Editing a minibinder against a DUF488 domain protein

The target was a DUF488 domain-containing protein from Clostridiaceae bacterium.

Target sequence: MITTSYMANYRKFGNRTPVCIMRWKPKYFDGIYFSSLAPSSENLSSYKDGRISFGTFHDDMLKQLEVLNPREVLHQLEQLGSDIVLLCTCKDYEHCHRKIVADWLSKELNIEIKEL

Starting binder sequence: GMSDAARETLDTMEREAEALGLSDDEIDELFEQFHEEYLYDPNYPSVEATLRNFLRFARRFAAERS

Folding the sequences together gives this model.
Amino acid sequence: MITTSYMANYRKFGNRTPVCIMRWKPKYFDGIYFSSLAPSSENLSSYKDGRISFGTFHDDMLKQLEVLNPREVLHQLEQLGSDIVLLCTCKDYEHCHRKIVADWLSKELNIEIKEL
Amino acid sequence: GMSDAARETLDTMEREAEALGLSDDEIDELFEQFHEEYLYDPNYPSVEATLRNFLRFARRFAAERS
Repeated sequence: MITTSYMANYRKFGNRTPVCIMRWKPKYFDGIYFSSLAPSSENLSSYKDGRISFGTFHDDMLKQLEVLNPREVLHQLEQLGSDIVLLCTCKDYEHCHRKIVADWLSKELNIEIKEL
Repeated sequence: GMSDAARETLDTMEREAEALGLSDDEIDELFEQFHEEYLYDPNYPSVEATLRNFLRFARRFAAERS
């Protein structure tokens, strides 16, 4: 089972395997880094600095994801644990790449991915 | 699951923020701001340095709200 969450919500992770899809994994956090699902540094900084809209960030993130095989991504995630939580730092799910990744996997694979 | 060391670091950050009187929503915002401002540096320092920097950042964050 795949879920999404953010770092501050760590008390709700339970026994799930944390998988970081943020651009810079904190060194204190020894969770698994899954960089192909993280935004590029350029896209992330452009969005956070206000140089591009979320719509542009979303479209750029989708271009990144479209070169991946969603079934292979699911297989790689399942090798990390039976229950996983995809993590970023941003609280606002509606304006976070983790929602873009979740929507992409859900649509391509016909699976349900919930935010914790 | 999450390692004991990572959980303890996060627990320490949360306890420090709670001690400053921050609400749950404010603690979430603090975590987001700290990680955005500080942890986008790929040369991230040790756990001890992280906790010192977090406390300094959290005190500033709390002072701005008083």

Every structure and binding outcome here was predicted from a model of the interface, and none was measured.

The first trial, S3D/D11A, came out behind the starting design in the prediction. The binder's Ser3 had hydrogen bonded to target Asp30, whereas Asp3 put two negative charges close together. Ala11 gave up the hydrogen bonds to target Tyr10 and the salt bridge to Arg11. Either edit could have hurt, and the starting design remained the baseline, the best design so far.

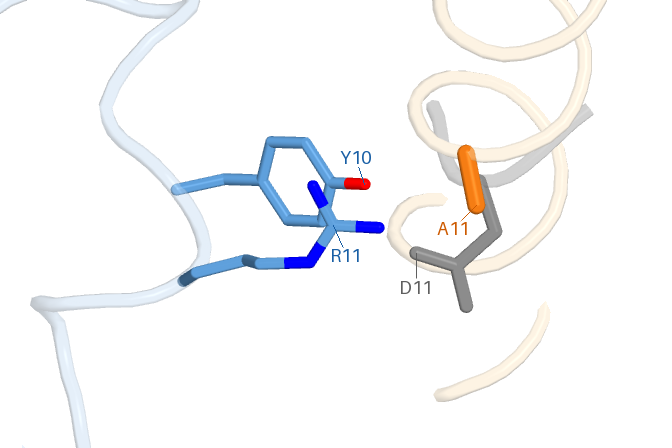
D11A beside target Tyr10 and Arg11, with the old side chain in gray, the new one in orange and target residues in blue. Each close-up shows one of several predicted models, with close polar atoms joined by dashes; the text goes by what most predictions agree on, which may be fewer bonds.

L10I/Y44Q was computed to be unfavorable. In the binder's first helix, Leu10 had nestled against target Tyr10, Tyr28 and Phe29, while the binder's loop residue Tyr44 only grazed target Lys27. The variant could not be placed reliably on the target, so its contacts offered no explanation.

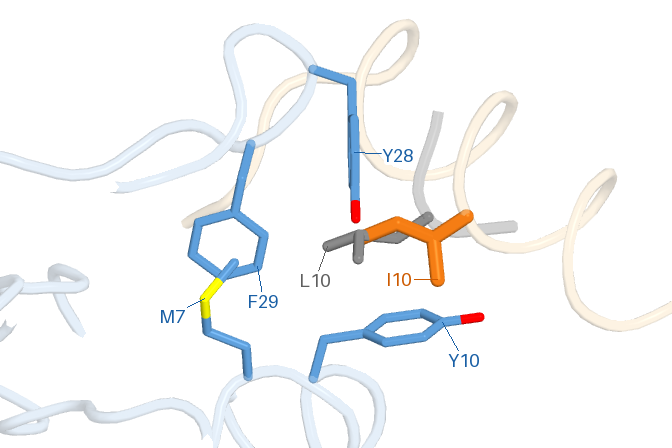
L10I with target Met7, Tyr10, Tyr28 and Phe29.

The third trial, A6T/Y40R, brought a predicted gain. The binder's Ala6 had simply rested against target Phe29. Threonine, which adds a hydroxyl, kept that contact and formed hydrogen bonds to the backbone of target Tyr28 and Asp30 and to the Asp30 side chain. In the second helix, Arg40 exchanged the tyrosine's contact with target Trp24 for a salt bridge to Asp49. Both edits entered the baseline.

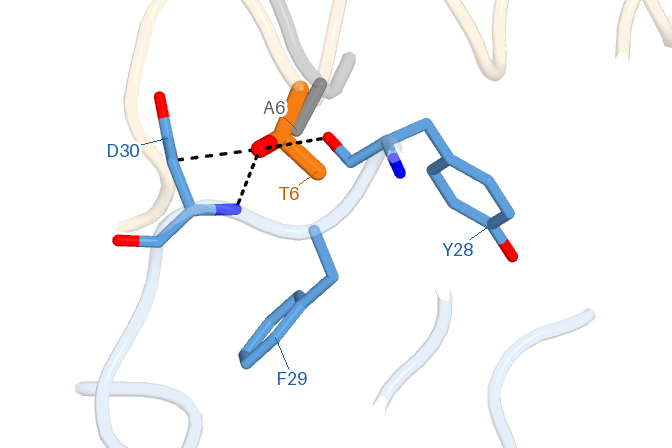
A6T next to target Tyr28, Phe29 and Asp30.

With H35F, the modelled interaction got much weaker. His35, in the binder's second helix, had hydrogen bonded to target Tyr28 and lain against both it and Thr89. No trustworthy arrangement emerged for the variant, so it was only an inference that the site preferred histidine's compact, polar ring.

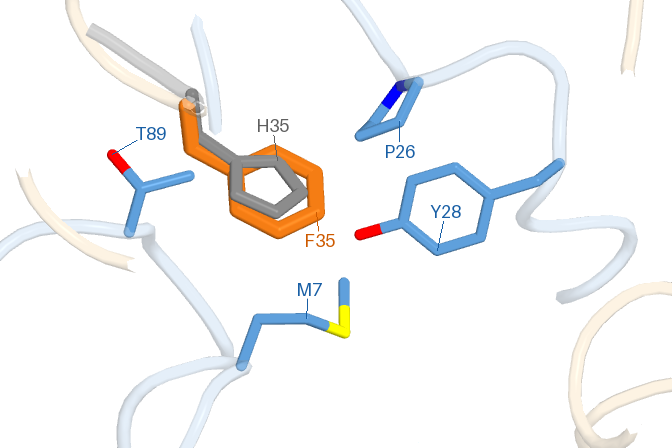
H35F overlaid on the earlier design's pose, with target Met7, Pro26, Tyr28 and Thr89.

L10Q/D28E produced a large predicted loss. The binder's Leu10 had touched target Met7, Tyr10 and Tyr28. Gln10 still met both tyrosines but replaced the packing against Met7 with a hydrogen bond to its backbone. Glu28 kept the aspartate's hydrogen bond to target Tyr6 and salt bridge to Lys91, though it no longer sat snugly against Tyr6. Burying a polar amide may have been costly, but the trial did not separate the edits.

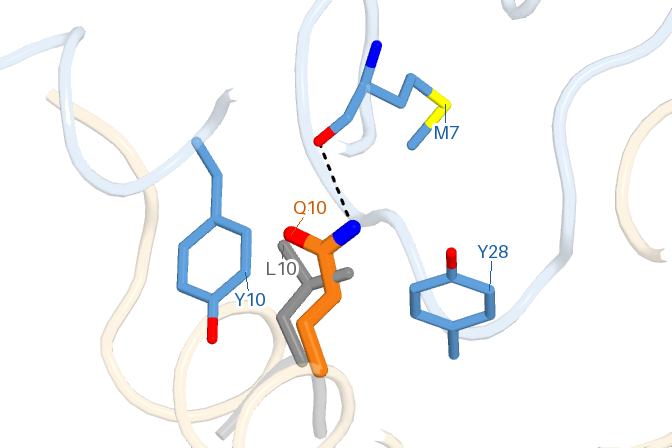
L10Q among target Met7, Tyr10 and Tyr28.

H35W/Y44G fell far behind the baseline in the prediction. Trp35 kept the hydrogen bond to target Tyr28 and additionally reached Met7 and Ala8. Gly44 held on to a backbone hydrogen bond with target Lys27 but lost the tyrosine's packing there. The bulky indole may have shifted the fit, or glycine may have loosened the binder's loop.

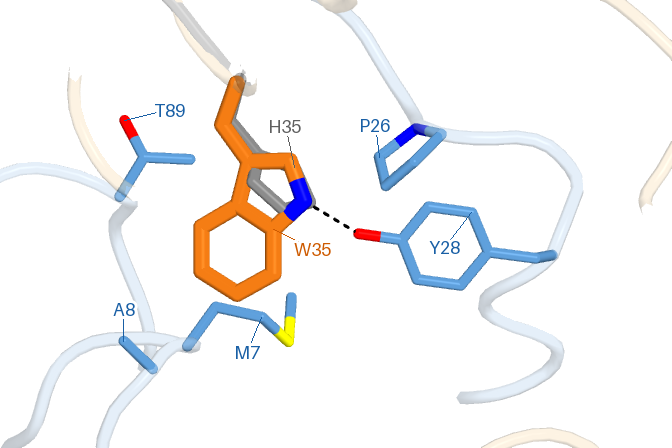
H35W with target Met7, Ala8, Pro26, Tyr28 and Thr89.

A5S left the prediction essentially unchanged. Alanine and serine alike only brushed target Asp30 from the binder's first helix, and the added hydroxyl found no partner on the target. The edit was not kept.

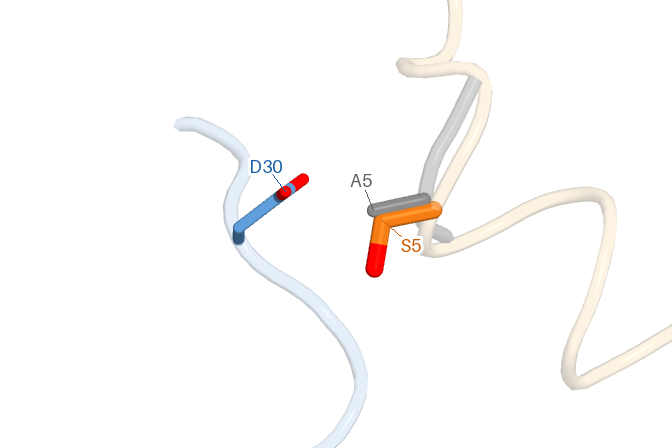
A5S near target Asp30.

R40Y, which restored the binder's original tyrosine, came out about level in the prediction. The salt bridge to target Asp49 gave way to glancing contacts with Trp24, Ser45 and Lys48. Since this variant differed from the start only by A6T, it suggested that Thr6 had supplied most of the third trial's gain. Arg40 stayed in the baseline.

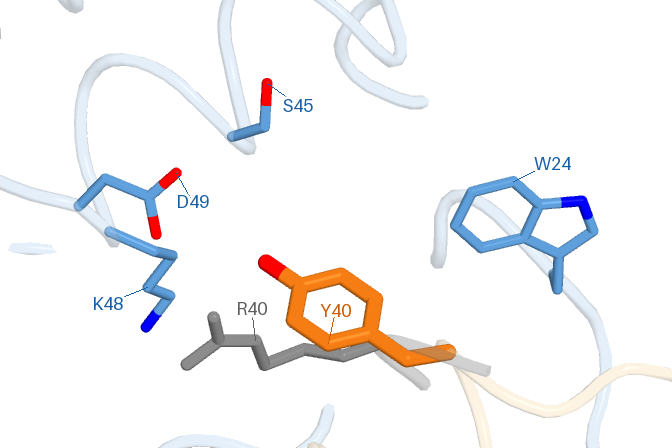
R40Y with target Trp24, Ser45, Lys48 and Asp49.

The ninth trial, E14Y/Y44D, was computed to be favorable. Tyr14 stayed against target Arg11, with a hydrogen bond in place of the glutamate's salt bridge, and the binder's Asp11 also lost its salt bridge to that arginine. In the binder's loop, Asp44 preserved the contacts with target Lys27 and added a hydrogen bond to its backbone, a task that suits a short carboxylate. Neither edit could be credited alone, and both were carried forward.

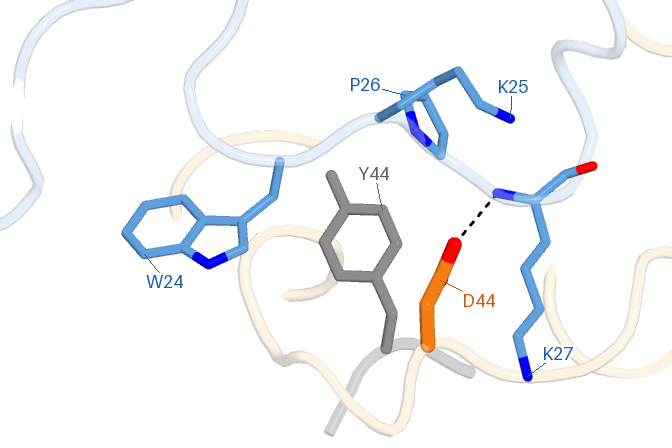
Y44D alongside target Trp24, Lys25, Pro26 and Lys27.

T50D made the modelled interaction stronger. Thr50, in the binder's third helix, had scarcely reached target Tyr28. Asp50 settled against Lys27 and Tyr28 and hydrogen bonded to the backbone of both. Loops often leave backbone NH groups free, and satisfying them probably outweighed the contacts lost elsewhere, including the backbone hydrogen bond from binder Asp44 to target Lys27. Asp50 joined the baseline.

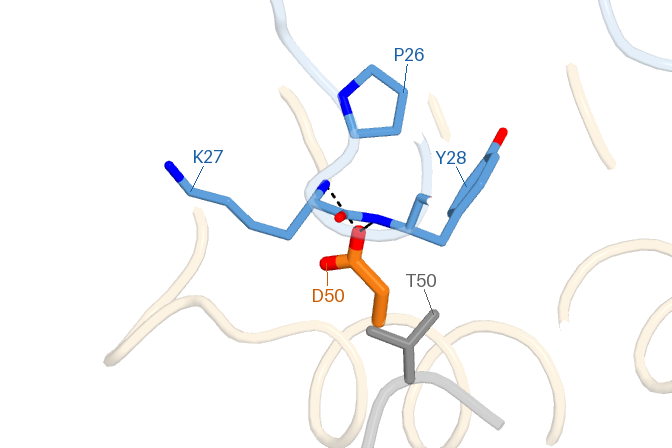
T50D beside target Pro26, Lys27 and Tyr28.

F31V was computed to be strongly unfavorable. From the binder's second helix, both side chains touched target Ala8, so the direct contact did not explain the result. Elsewhere, the salt bridge from binder Glu32 to target Lys48 disappeared, as did packing against target Pro18 and Ser45. The large ring may have helped seat the helix in a way that valine could not.

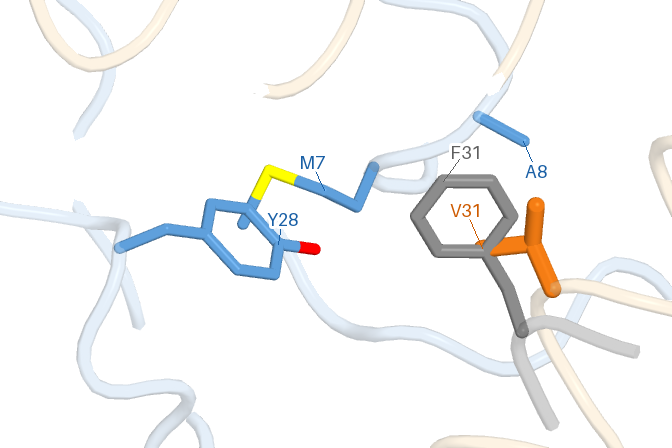
F31V with target Met7, Ala8 and Tyr28.

For T9Y/D11L, the predicted loss was large. Tyr9 lay against target Tyr28, as the threonine had. Leu11, however, lost the aspartate's hydrogen bonds to target Tyr10 and only skimmed that residue and Arg11. This echoed the first trial and pointed to a role for the binder's Asp11, although it had been changed alongside another residue both times.

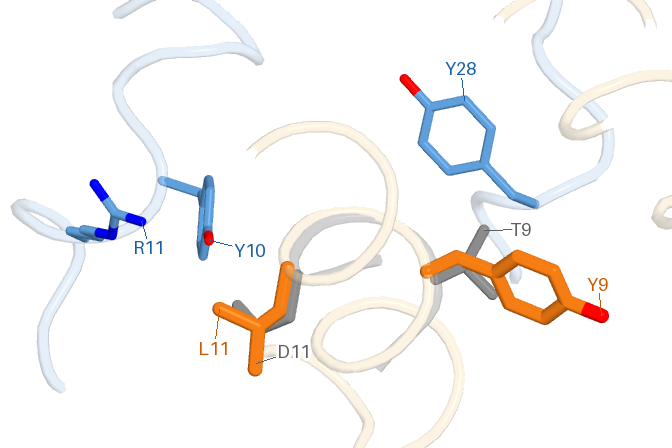
D11L and T9Y with target Tyr10, Arg11 and Tyr28.

Y14W came out behind in the prediction. Tryptophan maintained the binder's contact with target Arg11 and added one with Ala8, while binder Pro45 parted from target Lys27. These changes gave no clear reason for the loss, and Tyr14 was retained.

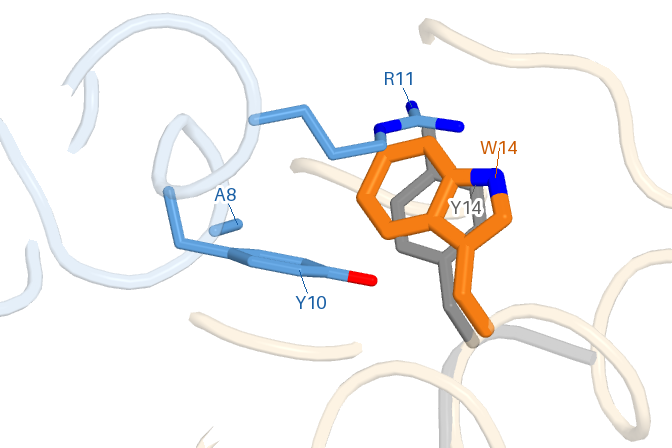
Y14W near target Ala8, Tyr10 and Arg11.

L10K weakened the modelled interaction sharply. Lysine still lay against target Tyr10 and Tyr28 but lost leucine's contact with Met7, and the salt bridge from binder Glu32 to target Lys48 also went. As a lone edit, it tied the loss to position 10, where a charged side chain probably fitted poorly among the target's methionine and aromatic rings.

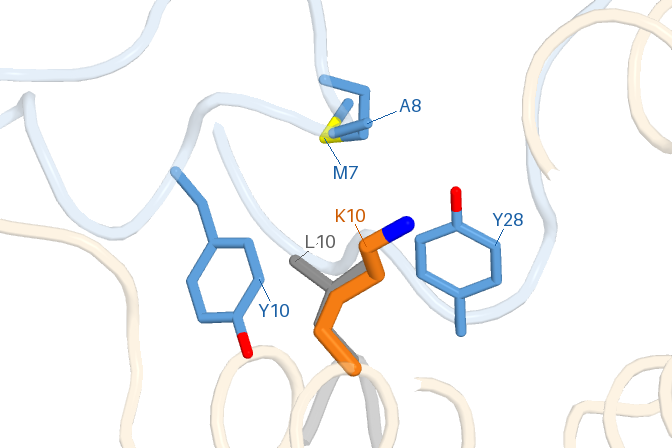
L10K among target Met7, Ala8, Tyr10 and Tyr28.

D25Y led to a predicted loss. Asp25, in the binder's second helix, had formed a salt bridge with target Lys91, which the neutral tyrosine hardly reached. The missing charge pair was the likely cause.

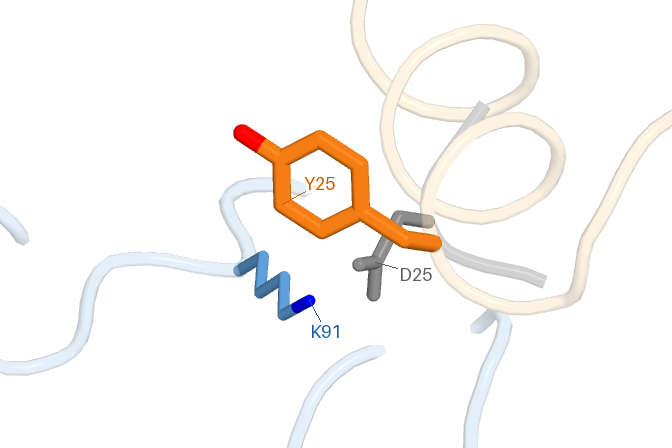
D25Y beside target Lys91.

M13R/D50Y was unfavorable in the computation. The binder's Met13 had leaned on target Tyr28, whereas Arg13 made only faint contact with it, Met7 and Ala8. Tyr50 still touched Tyr28 but lacked the aspartate's hydrogen bonds to the target backbone. Both edits removed interactions around the same tyrosine, so either could have been responsible, and neither was kept.

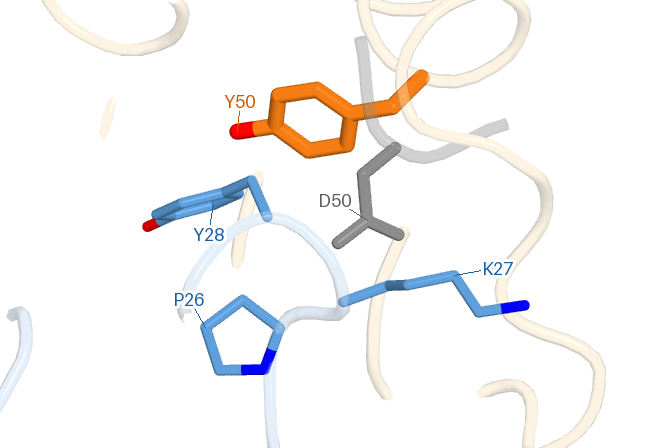
D50Y with target Pro26, Lys27 and Tyr28.

The best design overall carried A6T/E14Y/Y40R/Y44D/T50D. It came out far ahead of the start in the prediction, and its interface was modelled with confidence.

Final binder sequence: GMSDATRETLDTMYREAEALGLSDDEIDELFEQFHEEYLRDPNDPSVEADLRNFLRFARRFAAERS

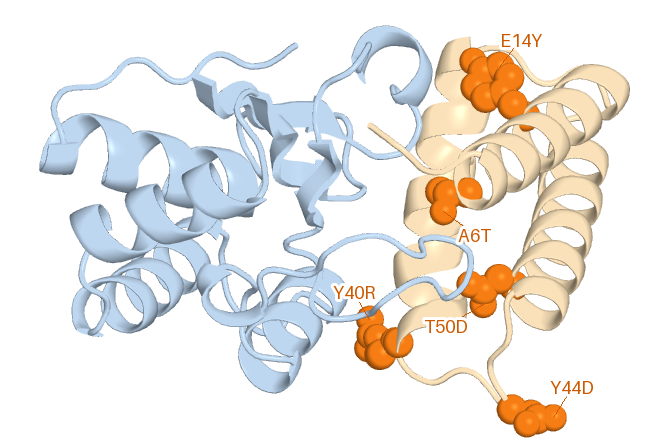
The whole final complex, with the target in pale blue, the binder in pale orange and the side chains that differ from the start as orange spheres.

Against this target, the predictions favored short polar side chains that hydrogen bonded to the backbone of the loop from Lys27 to Asp30. The binder's Thr6 and Asp50 were the clearest cases, while Asp44 was favorable in combination with Tyr14, which lay against target Arg11. The predictions also favored a hydrophobic leucine at binder position 10 against target Met7, Tyr10 and Tyr28, a large phenylalanine at 31 over target Ala8, and a compact, polar histidine at 35 near target Thr89. Acidic side chains were preferred at 25, opposite target Lys91, and probably at 11, beside target Tyr10. Binder positions 5 and 40 tolerated the alternatives tried.

The edits to avoid, by these predictions, were those that put a charge at binder position 10, shrank Phe31, enlarged His35 or Tyr14, or removed the charge of Asp25. Less certainly, because the evidence came from paired edits, the predictions also disfavored placing an acid next to target Asp30 and giving up the hydrogen bonds made by the binder's Asp11 and Asp50.